# Sequential mutants of a nanobody against a Pseudomonadota enoyl-CoA hydratase

## Target and site

The target was enoyl-CoA hydratase from Pseudomonadota, possibly a single domain of the full protein. Enzymes of this family add water to the double bond of enoyl-CoA thioesters, a step in fatty acid breakdown.

Target sequence: MEFAKYETIRFERRDRVLTVIFNQPEKLNSFIERSHTELSTVFSDVAEDPESDIIVVTGSGRAFSAGGDILGMQRLRDTPVEFYKGIREAKKVVYSLLDCDKPVVAKVNGDAIGLGATVALFCDVVIATEEARLADPHNNVGLIAGDGGQIIWPQLIGYARAKHHLFTGEKINGKRAAEIGLIHAAVPAAELDAAVDAYVDRLSRLPAQSLRWTKATVNIPLKQLAHALMDVGMSYEGLASMTTADHGEAIKAFAEKRQPKFVGR

The binder was a nanobody of 118 residues, numbered here sequentially along the chain.

Starting nanobody sequence: QVKLEESGGGLVQAGGSLRLSCAASGSISNIKVMGWFRQAPGKEREFVADIDLDEGSTYYADSVKGRFTIYRDNYKNTVYLQMNSLKPEDTAVYYCNAFESLQHKGYWGQGTQVTVSS

The predicted pose of the binder on its target:
Amino acid sequence: MEFAKYETIRFERRDRVLTVIFNQPEKLNSFIERSHTELSTVFSDVAEDPESDIIVVTGSGRAFSAGGDILGMQRLRDTPVEFYKGIREAKKVVYSLLDCDKPVVAKVNGDAIGLGATVALFCDVVIATEEARLADPHNNVGLIAGDGGQIIWPQLIGYARAKHHLFTGEKINGKRAAEIGLIHAAVPAAELDAAVDAYVDRLSRLPAQSLRWTKATVNIPLKQLAHALMDVGMSYEGLASMTTADHGEAIKAFAEKRQPKFVGR
Amino acid sequence: QVKLEESGGGLVQAGGSLRLSCAASGSISNIKVMGWFRQAPGKEREFVADIDLDEGSTYYADSVKGRFTIYRDNYKNTVYLQMNSLKPEDTAVYYCNAFESLQHKGYWGQGTQVTVSS
């Protein structure tokens, strides 16, 4: 399979396992510009790879992914064509993860924030280090988790817990995330590689076509929900939230390293 | 605009030590992480170590764990890489890197040569 077009993502093969590695550790594997575009196509491409049956997703360096450029998105409201392209890419990220019929195991090696958390949580099985932190901090900067967090957090942990995290942006570490069902399991950092390898080896001993059809059928209601909610979520995040004074204040306060003073408009 | 200036490279015998430094200047208030990458001739640039300037946490590549230590000064505008038990395979140009969190931009220094002779 041809992956040479990917500049921000690295690929490793072991037997019929393909590992997708976010490979801009100097940017904490942020999804901006080229890496956001590559994220929007990678899961469609690995789904079509004839040499793999199981996908692993992980980050290089200290983080899984710091997510998208939520603090810099204000400039996009003055360039609606660029904003619309971003919406299309954001939708493709979620849709392609759900449409990939191969099992996708997220190996959460470190912090997964915003779109980073969304990518991890839309994977089929999530194994994290106990210390890795997941969060969706959109609301802390006057945005909402309209790029998929609003869909996946409630599906995994119910509305009460999901609203807490989406309102406050509170980080949850892997140990607690596993306890409440946000992720499948958490292990000490030194054991992460072995834990993921053991899980993937277990899947490799199962009939590949049955795994694919199990995922495809289990995902049908989640795909229907995603198609119902992504345009509304991105509209509230982009067109509504980015035009508020409070989003502008959040950006300014972050740049000035001070507490923001929100006014509710 | 962030400028990064590395220093401290040089020639050292195997088993020896060097300390690299990287001073950041310019618009540095939003620098969240600083660290080091290296590139040997004919190879890709690889991650070495970094430090979060707010939380103080450090992260190391497996190839340097236990031998290299990254730390920062009190003003958070300079980071150091203490390199002990150097091996010939540590020979590379070492680049300072800084991640600016407001615009999600990475900045690079010019590089400093480290050469470890056997």

The structures and the binding outcomes below were all computed, not measured, and whether any of these designs really binds is unknown.

In the starting model, the nanobody faced a surface built from several loops and a helix. One loop of the target supplied Pro25, Glu26, Lys27, Leu28, Ser30 and Ile32; others supplied Gly61, Arg62, Leu71 and Arg133. Phe254 and Ala255 lay on the helix, with Lys257 just beyond it. The site was therefore mixed, with greasy patches set among charged side chains. On the nanobody, CDR2 met Arg62 and Arg133 with acidic residues, while CDR3 covered much of the greasy surface. Framework residues Phe37 and Trp108 rested against the loop at Glu26.

Each mutant below was made from the best design so far and compared with it.

## Tyr59→Arg

This swap replaced a CDR2 tyrosine with arginine, and the mutant was predicted to weaken binding greatly, so it was dropped. Tyr59 had lain against the target's Gly61 and Arg62, with its side chain hydrogen-bonded to the backbone of Gly61. The model could not place Arg59 reliably, so its new contacts are unknown. A likely reason for the loss is that arginine brought a second positive charge close to the target's Arg62.

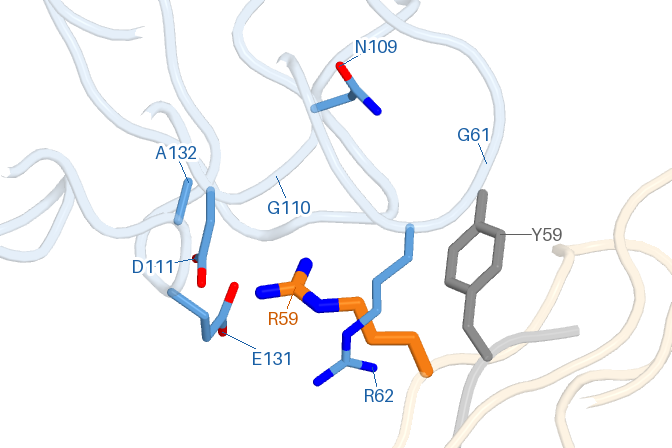
Close-up of Tyr59→Arg, with the old side chain in gray, the new one in orange and target residues, including Gly61 and Arg62, in blue. In every panel, a dashed line is a polar contact in that particular model; a bond that most other predictions lack is treated as absent in the text.

## Ile51→Pro + Gln103→Lys

This mutant joined a CDR2 swap, isoleucine to proline, with a CDR3 swap, glutamine to lysine. Predicted binding was much weaker, and the best design so far was kept. Neither original residue had done much at the interface: Ile51 only grazed the target's Arg62, and Gln103 made marginal contact with Ile32 and Asp69. Neither replacement was placed with confidence. Proline is rigid and may have disturbed the CDR2 loop, but the two swaps were made together and the loss cannot be assigned to either.

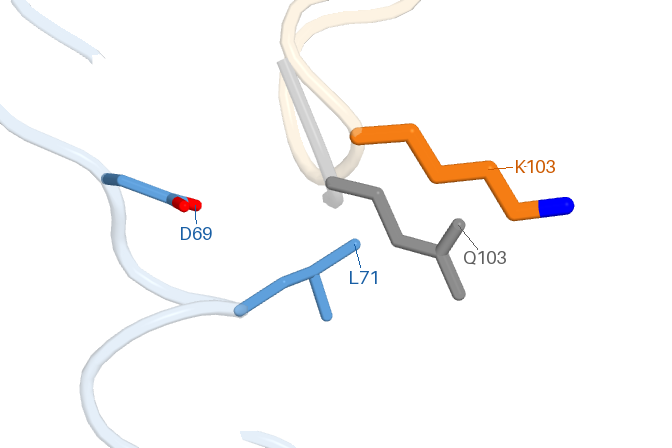
Close-up of Gln103→Lys near the target's Asp69 and Leu71.

## Asp50→Asn

Here a CDR2 aspartate became asparagine, which is nearly the same size but uncharged. The mutant was predicted to weaken binding greatly and was not carried forward. Asp50 had formed a salt bridge with the target's Arg62; Asn50 still reached that arginine, but only through a hydrogen bond. The simplest inference is that the negative charge mattered, since it was the main thing the swap removed.

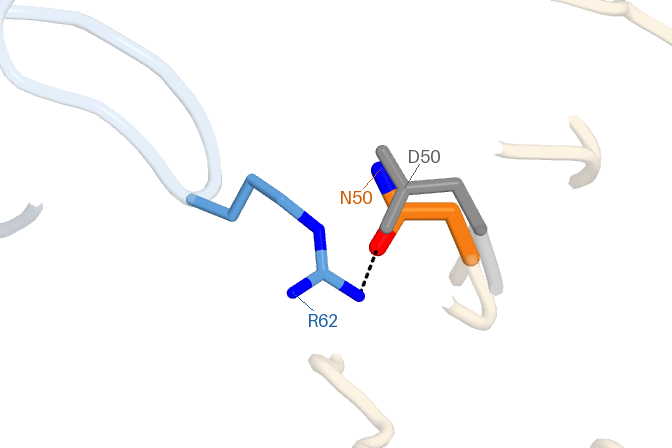
Close-up of Asp50→Asn beside the target's Arg62.

## Phe99→Tyr

This CDR3 swap added a single hydroxyl group to an aromatic ring. Predicted binding was stronger, and the mutant became the best design so far. Both Phe99 and Tyr99 rested on the target's Lys27 and Leu28, so the ring's listed contacts did not change. Elsewhere, the nanobody's His104 lost its hydrogen bond to the target's Ser30, which would not by itself suggest a gain. The contacts thus leave the improvement unexplained, although a more polar ring may suit a spot beside a lysine.

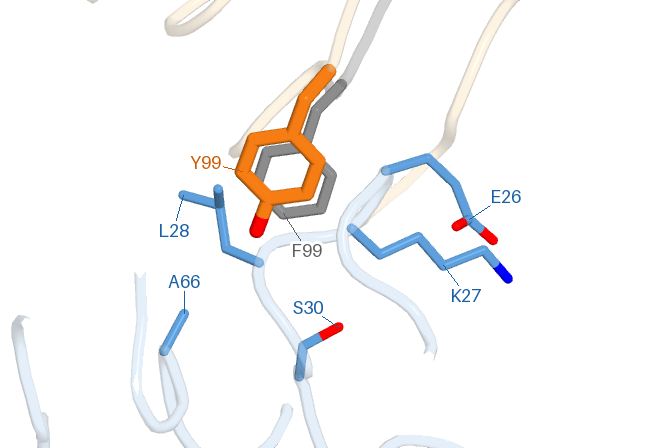
Close-up of Phe99→Tyr, with the target's Glu26, Lys27 and Leu28 among the residues drawn.

## Asp50→Glu

Position 50 was changed again, this time to glutamate, which keeps the negative charge on a longer side chain. The mutant was predicted to weaken binding greatly, and Asp50 was retained. The aspartate had both touched the target's Arg62 and formed a salt bridge with it, whereas Glu50 had no reliable position in the model. Because the charge was unchanged, the extra length is the likelier culprit: the space at this position may fit only the shorter acid.

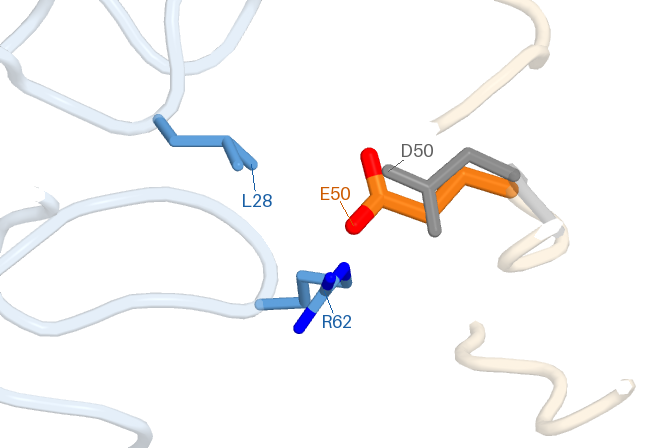
Close-up of Asp50→Glu, with the target's Leu28 and Arg62.

## Leu102→Ser

This swap put a small polar serine in place of a greasy CDR3 leucine. Predicted binding was essentially unchanged, and the mutant was not adopted. Leu102 had covered the target's Phe254 and Ala255; Ser102 still touched Phe254 but no longer reached Ala255. Losing greasy contact might have been expected to cost something, and the contacts do not show why it did not. The leucine may simply have contributed little.

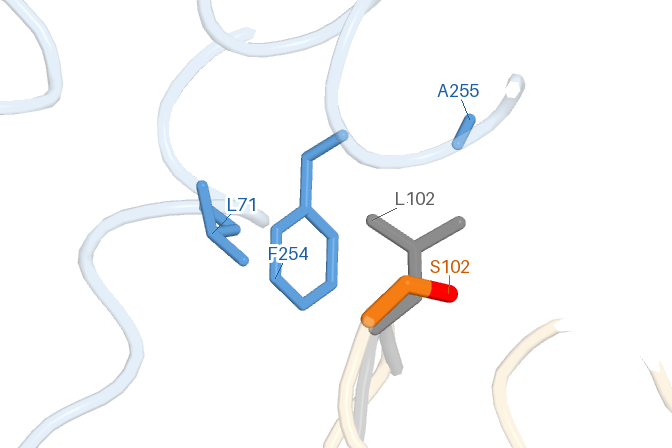
Close-up of Leu102→Ser, with the target's Leu71, Phe254 and Ala255.

## Ser29→Arg + Ser101→Glu

Two serines were exchanged for charged residues, one in CDR1 for arginine and one in CDR3 for glutamate. The pair was predicted to strengthen binding, and both swaps were carried forward. Ser29 had offered only a backbone hydrogen bond to the target's Lys257. Arg29 kept it and also laid its side chain against Glu256 and Lys257. Ser101 had hardly met Phe254, while Glu101 made fuller contact with it. In addition, the nanobody's Asp54 gained a salt bridge with Lys257, and Tyr99 reached Glu26. Arginine's attraction to the acidic Glu256 may have helped, but the share owed to each swap is unknown.

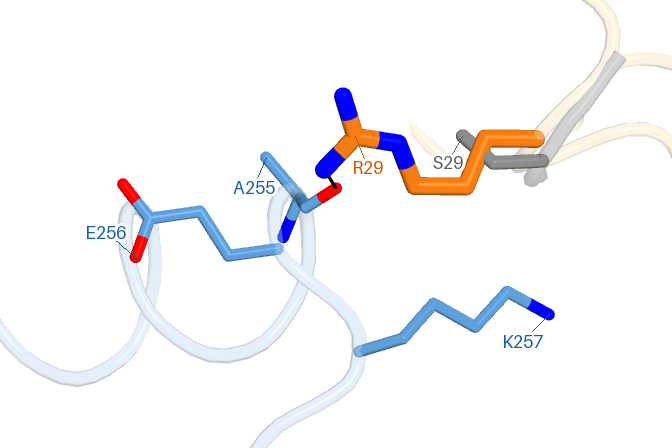
Close-up of Ser29→Arg, with the target's Ala255, Glu256 and Lys257.

## Tyr99→Phe + His104→Glu

Both swaps in this mutant fell in CDR3: Tyr99 went back to phenylalanine, and His104 became glutamate. Predicted binding was much weaker, and neither swap was kept. Phe99 still covered the target's Lys27 and Leu28 but lost Tyr99's contact with Glu26. His104 had touched Ile32 and Asp69; Glu104 stayed against Ile32 but placed its negative charge near the equally negative Asp69. Repulsion there is a plausible cause, though the change at position 99 may have contributed.

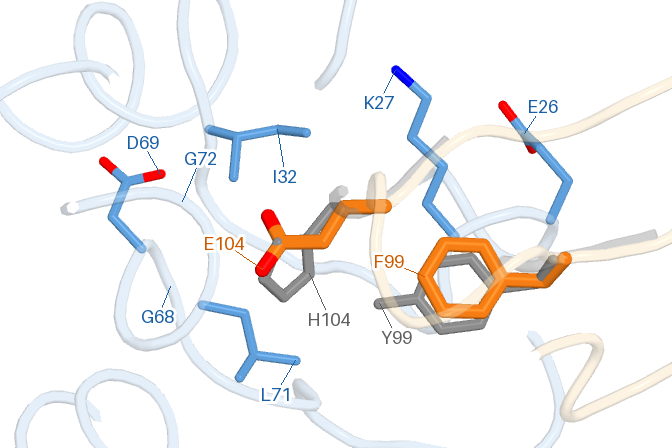
Close-up of Tyr99→Phe and His104→Glu, with the target's Glu26, Lys27, Ile32 and Asp69 among the residues drawn.

## Ile51→Val

In this CDR2 swap, isoleucine gave way to valine, a slightly smaller residue of the same greasy type. Predicted binding stayed about the same, and isoleucine remained in place. Before and after, residue 51 made only marginal contact with the target's Arg62. Tyr99 lost its contact with Glu26, with no visible effect on the outcome. So small a change at a residue that scarcely met the target would be expected to matter little.

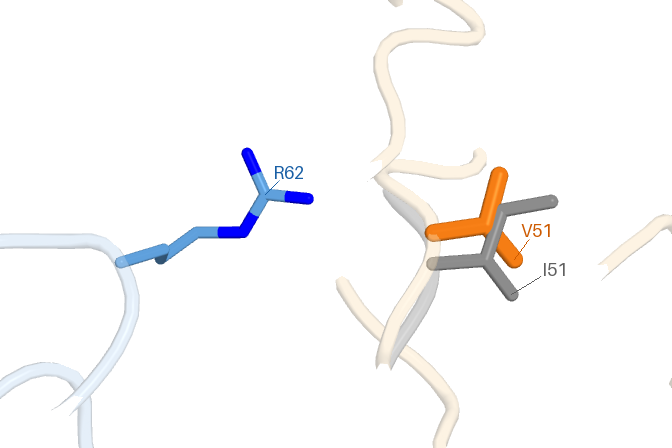
Close-up of Ile51→Val near the target's Arg62.

## Asp52→Leu

This swap replaced an acidic CDR2 residue with a greasy one. The mutant was predicted to strengthen binding and became the best design so far. Asp52 had made only slight contact with the target's Arg62, while Leu52 lay squarely against it. Glu101 also gained contact with Leu71, although Arg29 lost its contact with Glu256 and Tyr99 lost its contact with Leu28. Leucine may have suited the carbon-rich part of the arginine side chain, whose charge was already paired with Asp50.

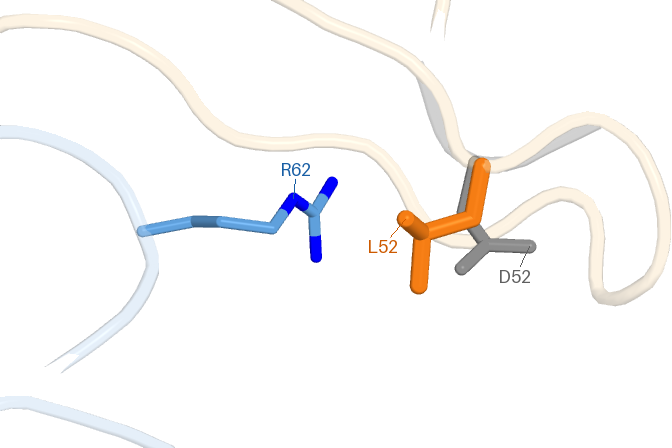
Close-up of Asp52→Leu beside the target's Arg62.

## Arg29→Lys + Tyr59→Leu

This mutant combined a conservative CDR1 swap, arginine to lysine, with the loss of the aromatic ring at position 59 in CDR2. Predicted binding was much weaker, and both original residues stayed. Lys29 kept the backbone hydrogen bond to the target's Lys257 but not the side-chain contact. Leu59 still lay on Gly61 and Arg62 but could not replace tyrosine's hydrogen bond to the Gly61 backbone. Ser57's side-chain hydrogen bond to Arg62 and Glu101's contact with Leu71 also vanished, while Tyr99 regained Leu28. Leucine's lack of a polar group may explain part of the loss, but the swaps were not separated.

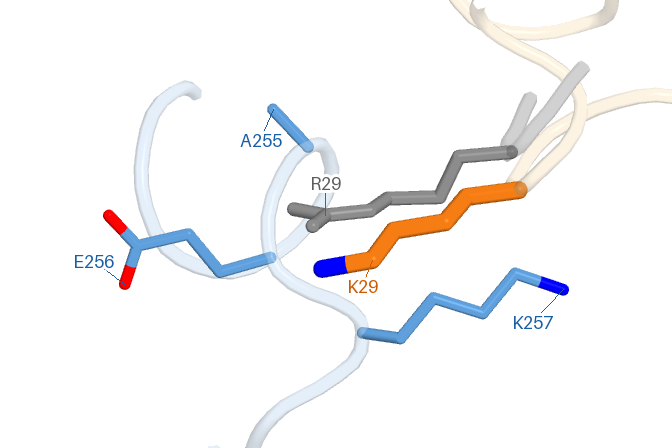
Close-up of Arg29→Lys, with the target's Ala255, Glu256 and Lys257.

## Gln103→Thr

A CDR3 glutamine was shortened to threonine, with no appreciable change in predicted binding, and glutamine was retained. Neither side chain held a steady contact with the target, which fits the flat result. The nanobody's Val33 lost its contact with Leu28, apparently at no cost.

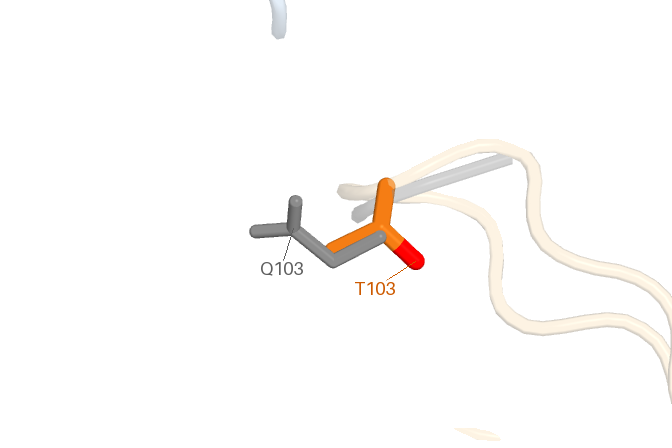
Close-up of Gln103→Thr, where no target residue lies close enough to be drawn.

## Glu100→Asp

This CDR3 swap shortened an acidic side chain while keeping its charge. Predicted binding was about level with the best design so far, which was left as it was. Neither Glu100 nor Asp100 had a steady partner on the target, so little effect would be expected.

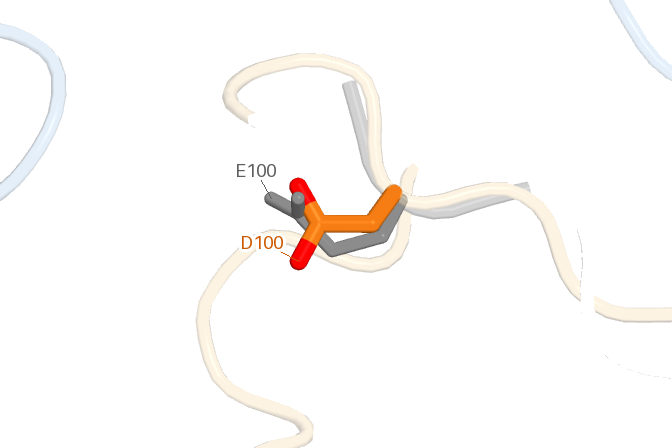
Close-up of Glu100→Asp, where no target residue lies close enough to be drawn.

## Asp54→Glu

Here a CDR2 aspartate was lengthened to glutamate. Predicted binding was again roughly equal, and aspartate was kept. Asp54 had formed a salt bridge with the target's Lys257, whereas Glu54 only brushed against it. The contacts alone would have suggested a loss; perhaps this salt bridge added little.

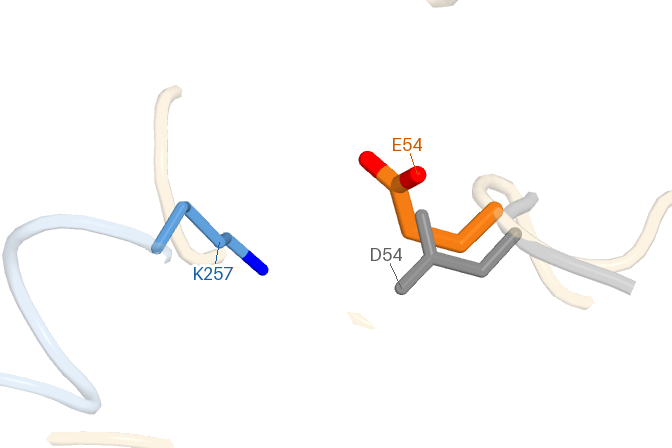
Close-up of Asp54→Glu near the target's Lys257.

## The best design overall

The best design was the Asp52→Leu mutant, which also carried Phe99→Tyr, Ser29→Arg and Ser101→Glu. Its predicted binding was much stronger than that of the starting nanobody, and its interface was modelled with confidence.

Final nanobody sequence: QVKLEESGGGLVQAGGSLRLSCAASGSIRNIKVMGWFRQAPGKEREFVADILLDEGSTYYADSVKGRFTIYRDNYKNTVYLQMNSLKPEDTAVYYCNAYEELQHKGYWGQGTQVTVSS

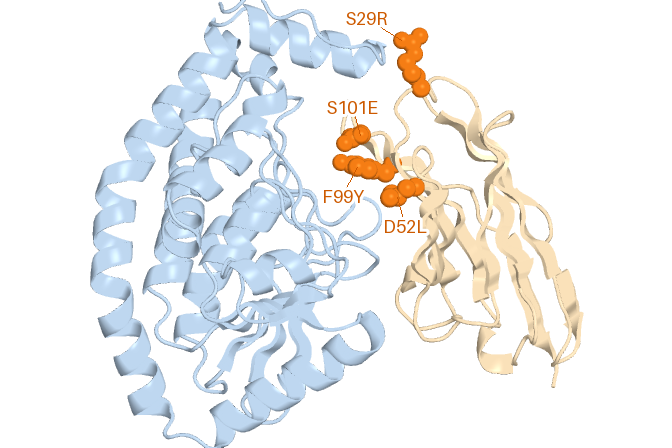
The whole final complex, with the target in pale blue, the nanobody in pale orange and the side chains that differ from the start as orange spheres.

## What this target wants from a binder

The predictions favor a CDR2 built around the target's Arg62. Position 50 needs a short acid: Asn and Glu were both much weaker in the model. Position 52 favors a greasy leucine over aspartate. Position 59 favors tyrosine, which can cover Gly61 and Arg62 while hydrogen-bonding to the Gly61 backbone; arginine was much worse there, and leucine failed in a paired mutant.

In CDR3, tyrosine was favored over phenylalanine at position 99, beside Lys27. Arg29 and Glu101 were favored together, facing Lys257 and the Phe254 region, but their separate worth is unknown. Positions 51, 54, 100, 102 and 103 each tolerated at least one swap with little predicted change, so they offer room for other needs.

The predictions advise against adding positive charge beside Arg62 at position 59. They also caution, less firmly, against negative charge near Asp69 at position 104 and proline at position 51, since both were tested only in pairs. Phe37, Glu55, Ser57 and Trp108 also touched the target in the final model, but they were never varied, so their importance remains open.